# Side-chain chemistry at a minibinder interface with a tetratricopeptide repeat protein

A helical surface that mixes hydrophobic and charged side chains poses a chemical problem: a partner must cover the nonpolar groups without stripping water from charges that it cannot compensate. The site studied here, on a tetratricopeptide repeat protein from Thiotrichales, was of this kind, with alanine, leucine, isoleucine and tyrosine lying among lysine and arginine residues.

Target sequence, possibly one domain of the protein: MYRDEAMEQYEKAVPLYERALGIKEKTLGKDHSDVATSLNNLAALYSSQGQYSEAVPLFERALHIVENRLGKDHPDTKSVRANHEALLEKMKQAQR

Starting minibinder, 63 residues: MSEVERLLRAYYTKLREAKTVEEAKSTFEYYFEILEKRGLEKEAVKALDRAEEKIAYLLERQQ

Predicted starting complex, target first:
């Protein structure tokens, strides 16, 4: 089955986002809030491609960082948590 | 204006003109290597953030 053109562009974007994550981890530290932003973005990219198993650990790590840095009630923490919950719902629906 | 400012302006111009993810990636890779070799780490991270923003824009436009 052919993948559509949008899916191909998501696949082409992944290497840049992976490089971005690696660079930020090295320059800023693995627990830096900017690393959490990159984790969240990469996870969303995997989720858009239907690669849910790759996205789950990235969202979980991003959530861990923002909860520790900002607290559970911070808007950025709530945003990452919502993204993680949306992914889990998509995974449940896809299992049908 | 400084040589660094000139370099970044050229990068932002080419990045703005990119119409595909591949063009944006190629533009970023070219300028990032220059920035890294010159020890301009803060500028290199900023260039990376701008490339991520541009690629997100291109992906949204396709949907």
């Amino acid at each position: 089955m052919y993948r559509d053109e949008a899916m191909e562009q998501y696949e082409k974007a992944v290497p840049l986002y992976e490089r971005a994550l690696g660079i930020k981890e090295k320059t800023l530290g693995k627990d830096h809030s900017d690393v959490a932003t990159s984790l969240n973005n990469l996870a969303a990219l995997y989720s858009s491609q239907g690669q849910y198993s790759e996205a789950v650990p990235l969202f979980e790590r991003a959530l861990h960082i923002v909860e520790n840095r900002l607290g559970k009630d911070h808007p950025d923490t709530k945003s990452v948590r919502a993204n993680h919950e949306a992914l889990l719902e998509k995974m449940k629906q896809a299992q049908r | 204006m400084s040589e660094v400012e000139r370099l970044l302006r050229a990068y932002y111009t080419k990045l703005r003109e990119a119409k595909t993810v591949e063009e944006a990636k190629s533009t970023f890779e070219y300028y990032f290597e220059i920035l890294e070799k010159r020890g301009l780490e803060k500028e290199a991270v900023k260039a990376l953030d701008r490339a991520e923003e541009k690629i997100a824009y291109l992906l949204e436009r396709q949907q």

All structures and binding outcomes described here came from computation rather than experiment. Each mutant was made from, and compared with, the best design at that point, termed the parent. Target residues are identified as such; all others belong to the binder.

## 1. F28->K and F32->L

In the binder's second helix, F28 rested on target L16, and F32 on target R19 and I23. When modelled together, F28->K and F32->L appeared to impair binding severely. No reliable bound arrangement emerged. Placing a charge against leucine may have been costly, although the substitutions were not separated.

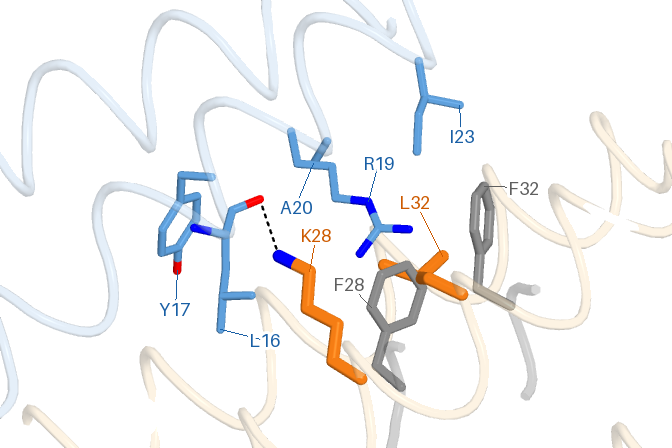
F28->K and F32->L near target L16, R19 and I23, with old side chains in gray, new ones in orange and target residues in blue. These views use one predicted model apiece and draw its polar contacts as dashes; some don't hold up in repeat predictions, and the text doesn't count them.

## 2. L48->A

L48, in the third helix, lay against target A20 and I23. For the L48->A mutant, predicted affinity improved, and it became the parent. Alanine retained the contact with target A20, while V45 gained one with target K24. The smaller side chain probably let the helices settle together more comfortably.

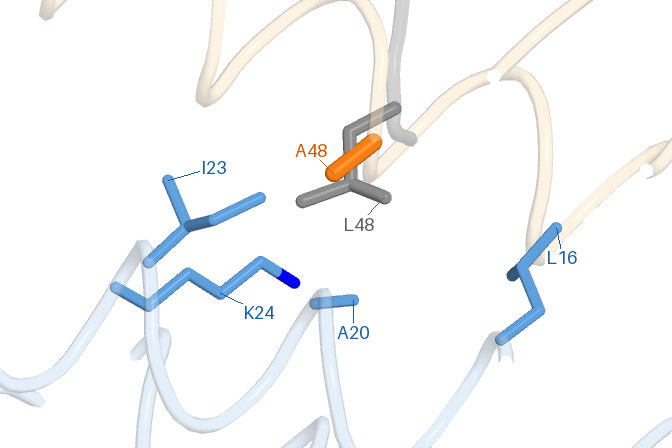
L48->A beside target A20, I23 and K24.

## 3. E52->D and L59->S

E52 contacted target Y17 and A20, formed a salt bridge with target K24, and made a backbone hydrogen bond to target Y17 and a hydrogen bond to target S38. L59 covered target Q9 and Y10. With E52->D and L59->S, the complex was predicted to be far less stable. The binder could not be placed with confidence, perhaps because aspartate lacked glutamate's reach and serine lacked leucine's nonpolar surface.

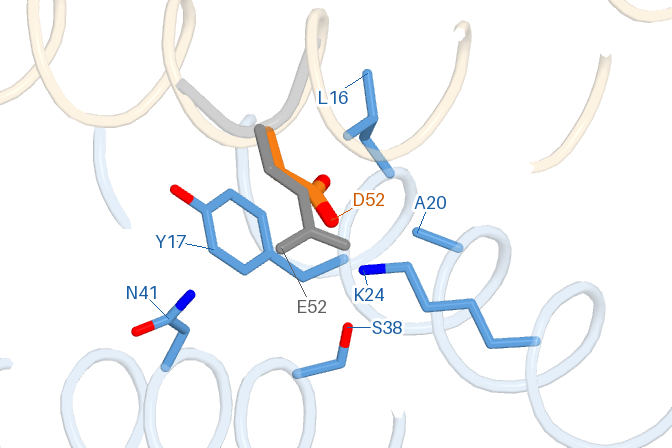
E52->D laid onto the parent's pose, near target Y17, K24 and S38.

## 4. E22->S and E52->D

E22 only grazed target K12, whereas E52 linked target Y17, A20, K24 and S38. Modelling E22->S with E52->D indicated a large loss of binding. Again, no dependable complex was obtained. The recurrence suggested that shortening E52 was responsible, though that substitution was never examined alone.

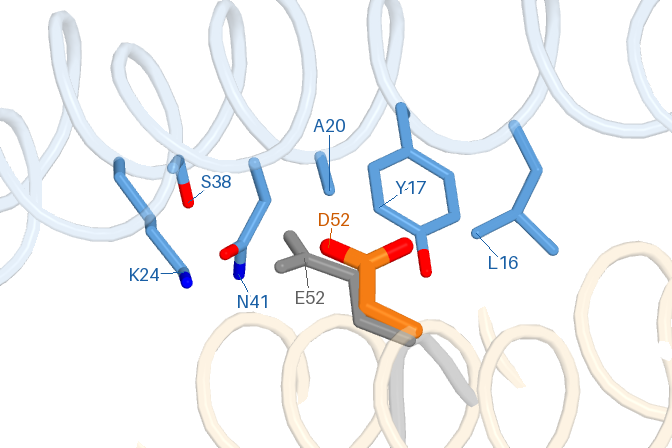
E52->D superimposed on the parent's pose, among target Y17, A20, K24 and S38.

## 5. F28->V and E52->W

This mutant shrank F28, which met target L16, and enlarged E52, the polar partner of target K24 and S38. For F28->V with E52->W, computed affinity declined. The binder shifted, with valine still on target L16. Tryptophan kept the backbone hydrogen bond and lay against target Y17, N41 and L45, but the links to target K24 and S38 disappeared. The new packing apparently could not offset those losses, the smaller residue at position 28, or both.

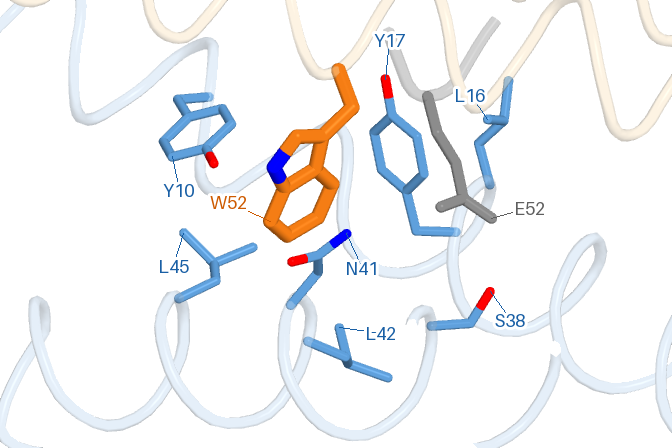
E52->W among target Y17, S38, N41 and L45.

## 6. E41->P and D49->E

E41 made marginal contact with target T27, while D49 formed a salt bridge with target K24 but sat near the like charge of target D34. Once the binder acquired E41->P and D49->E, the modelled complex was more stable, and both were carried forward. Proline remained at the edge of target T27, E49 lay against target K24 without the salt bridge, and F28 gained target I23. Relief of charge repulsion or stiffening near the start of the third helix could have contributed.

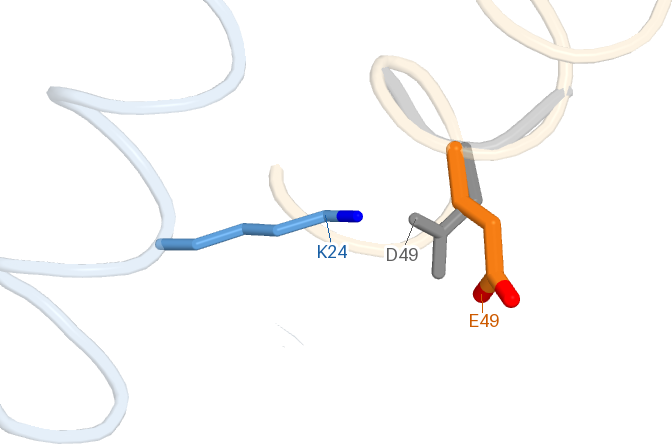
D49->E beside target K24.

## 7. I55->W

I55 nestled against target L16 and Y17. In the model, I55->W appeared to weaken binding greatly. The mutant had no credible docked position, suggesting that the space suited a branched aliphatic group but could not hold an indole ring.

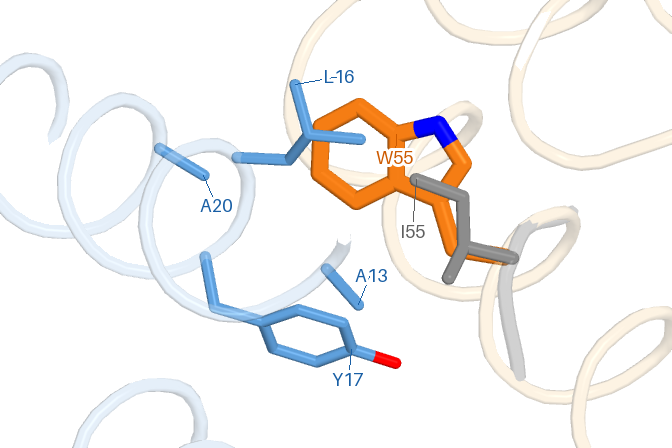
I55->W near target A13, L16, Y17 and A20.

## 8. F28->L

The ring of F28 now spanned target L16 and I23. For the F28->L mutant, predicted affinity fell. Leucine reached the same residues, and salt bridges appeared from E29 to target R19 and from E36 to target K26, although A51 lost target L16. These contacts did not readily explain the decline; the broader, flatter ring may simply have fitted better.

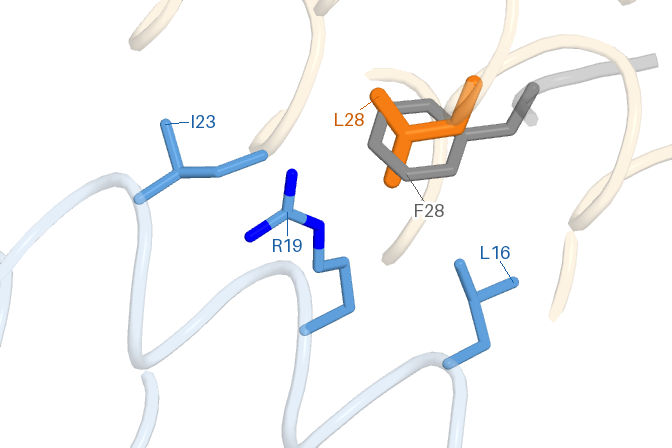
F28->L beside target L16, R19 and I23.

## 9. K25->Y and E52->F

K25 hydrogen-bonded to the backbone of target K12 and leaned on target L16, while E52 retained its network around target Y17, K24 and S38. Given K25->Y and E52->F, the complex was expected to be much less stable. No convincing binding mode was found. Phenylalanine could not reproduce the carboxylate's polar bonds, but because tryptophan at position 52 had been less disruptive in another mutant, Y25 may have shared the blame.

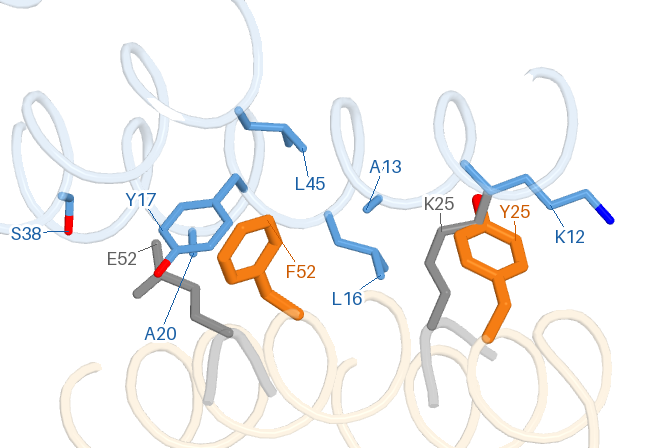
K25->Y and E52->F near target K12, L16, Y17 and S38.

## 10. A44->V and V45->G

A44 scarcely reached target I23, whereas V45 sat among target K24, T27 and L28. The modelled combination of A44->V and V45->G sharply impaired binding. Its placement on the target was uncertain. Glycine removed a packing side chain and tends to destabilize helices, while valine may have crowded position 44; either could account for the result.

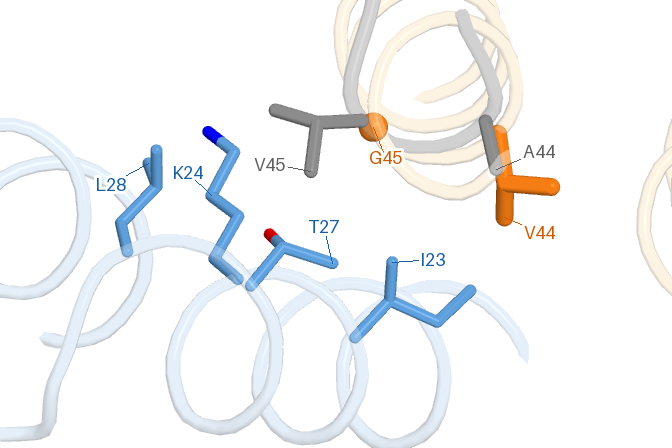
A44->V and V45->G near target I23, K24, T27 and L28.

## 11. V21->Y and E49->L

V21 fitted against target K12 and A13, and E49 against target K24. For V21->Y with E49->L, computed affinity dropped steeply. No trustworthy interface remained to inspect. Tyrosine was plausibly too large for the close approach to target A13, although an effect of the leucine could not be excluded.

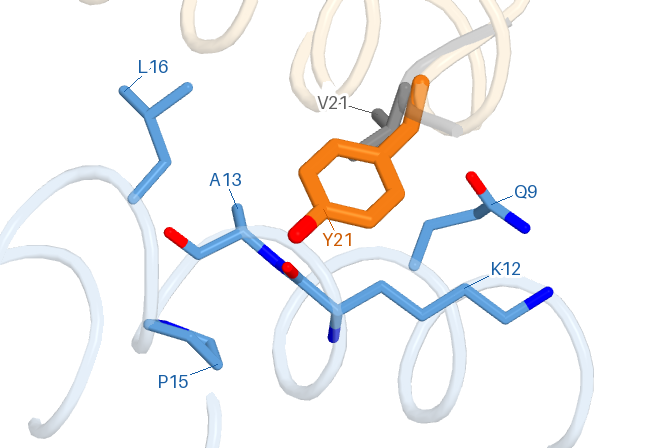
V21->Y laid onto the parent's pose, near target Q9, K12 and A13.

## 12. L59->W

L59 lay across target Q9 and Y10, toward the end of the third helix. With L59->W, the predicted complex became far less stable. The model gave no well-defined arrangement. As at position 55, the likeliest explanation was that tryptophan exceeded the available space.

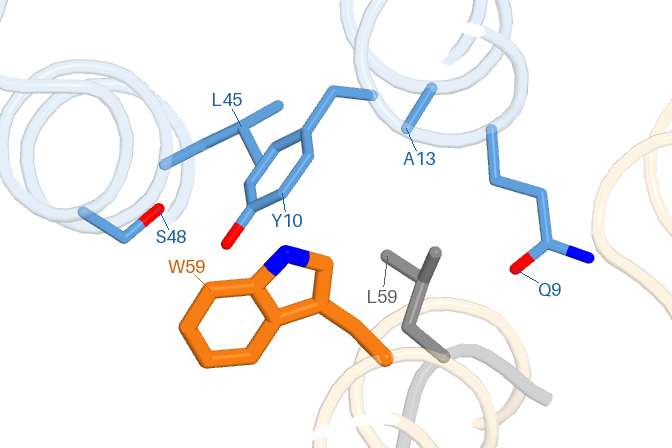
L59->W near target Q9, Y10, A13 and L45.

## 13. Q63->L

The terminal residue, Q63, only brushed target Y10 in the parent. When Q63->L was modelled, binding appeared essentially unaffected, and the parent was retained. Leucine contacted target A6 and Y10, and A56 gained a backbone hydrogen bond to target Y17. These additions brought no evident benefit, possibly because packing at a mobile chain end contributes little.

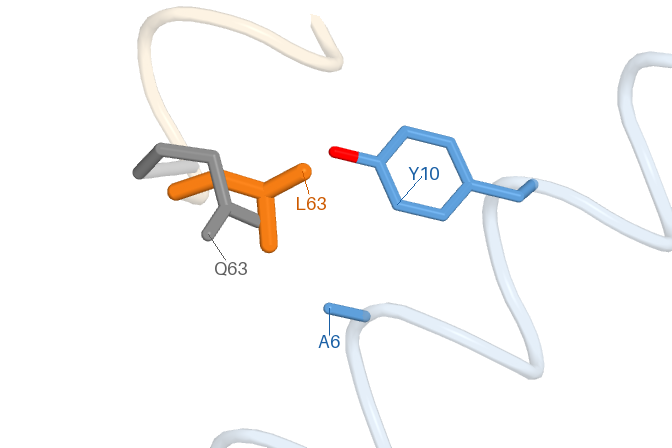
Q63->L beside target A6 and Y10.

## 14. E49->T

E49 rested against target K24 without forming a salt bridge. For the E49->T mutant, predicted affinity rose, making it the new parent. Threonine hydrogen-bonded to target K24. A short, neutral side chain probably engaged the lysine with less loss of flexibility, while avoiding a negative charge in the neighbourhood of target D34.

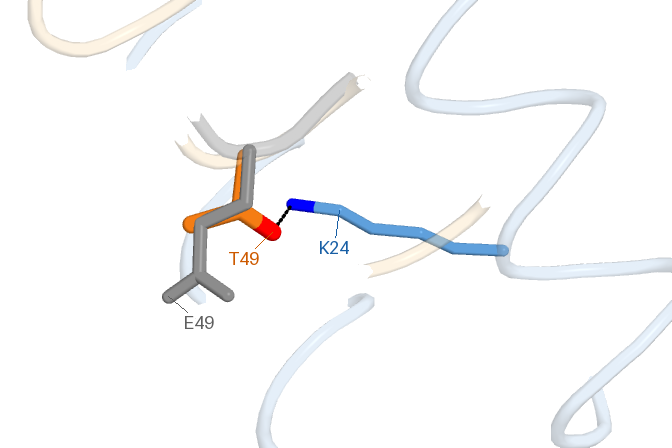
E49->T beside target K24.

## 15. T49->Y and A51->W

T49 supplied that hydrogen bond to target K24, and A51 touched target L16. Upon acquiring T49->Y and A51->W, the binder was expected to form a much less stable complex. It could not be reliably positioned. Both substitutions put large rings in place of compact residues, so crowding was a reasonable inference, perhaps compounded by loss of the hydrogen bond.

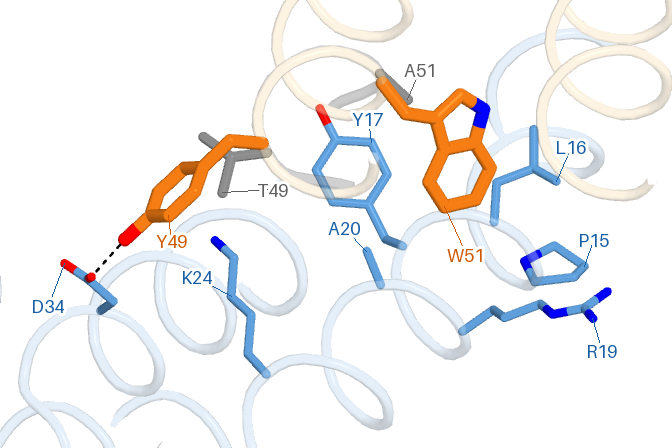
T49->Y and A51->W near target L16, A20, K24 and D34.

## 16. F28->E and L59->I

F28 covered target L16 and I23, and L59 met target Q9 and Y10. Modelled jointly, F28->E and L59->I appeared to reduce binding drastically. Glutamate kept only target L16 and isoleucine only target Y10; K25 also lost its hydrogen bond to the target K12 backbone, although V21 gained target Q9. A carboxylate on a nonpolar patch was a likely liability, but the altered branching at position 59 may also have mattered.

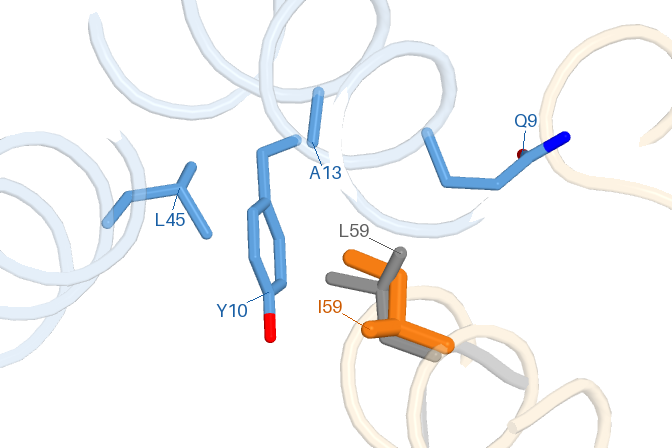
L59->I near target Q9, Y10, A13 and L45.

## 17. K25->G and F32->D

K25 engaged target L16 and the target K12 backbone, while F32 lay over target R19 and I23. For K25->G with F32->D, computed affinity improved, and both were kept. Glycine hardly reached target L16, but aspartate formed a salt bridge with target R19. E29 gained contacts with target L16 and R19, F28 gained target A20, and both F28 and A51 left target L16. Charge pairing and repacking probably outweighed the lost contacts, although neither substitution could be credited alone.

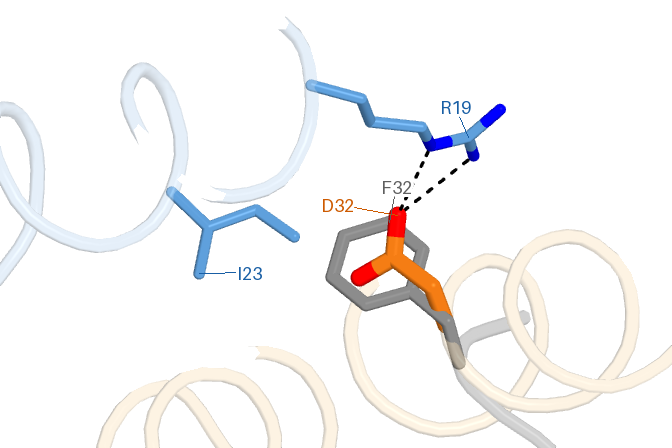
F32->D beside target R19 and I23.

## The resulting design and the preferences of the site

Mutant 17 was the best design overall, differing from the start by K25->G, F32->D, E41->P, L48->A and D49->T, the last by way of glutamate. It was predicted to bind far better than the starting minibinder, through a confidently modelled interface.

Final sequence: MSEVERLLRAYYTKLREAKTVEEAGSTFEYYDEILEKRGLPKEAVKAATRAEEKIAYLLERQQ

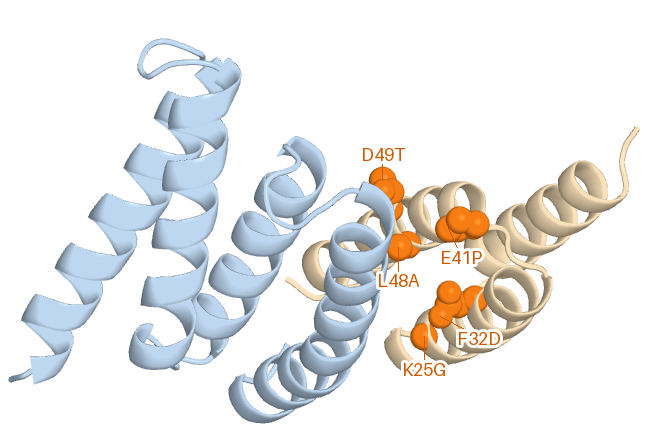
The final complex, with the target in pale blue, the binder in pale orange and side chains that differ from the start as orange spheres.

The predictions favored a nonpolar face of closely fitted side chains on the binder's second and third helices. This comprised valine at 21 against target K12 and A13, phenylalanine at 28 over target A20 and I23, valine at 45 beside target T27 and L28, and a small alanine at 48 opposite target A20. Isoleucine at 55 met target L16 and Y17, and leucine at 59 met target Q9 and Y10.

Around this face, they favored polar partners for the target's basic residues: glutamate at 52 reaching target K24 and S38, a short hydrogen-bonding residue at 49 for the same lysine, and, alongside glycine at 25, aspartate at 32 facing target R19. E29 and E22 added salt bridges to target R19 and K12, respectively, while position 63 accepted glutamine or leucine.

The clearest things to avoid were tryptophan at 55 or 59 and leucine in place of the ring at 28. With less certainty, because the substitutions came in pairs, the predictions also disfavored replacing E52, placing a charge at 28, removing the side chain at 45, and introducing large aromatic residues at 21, 49 or 51.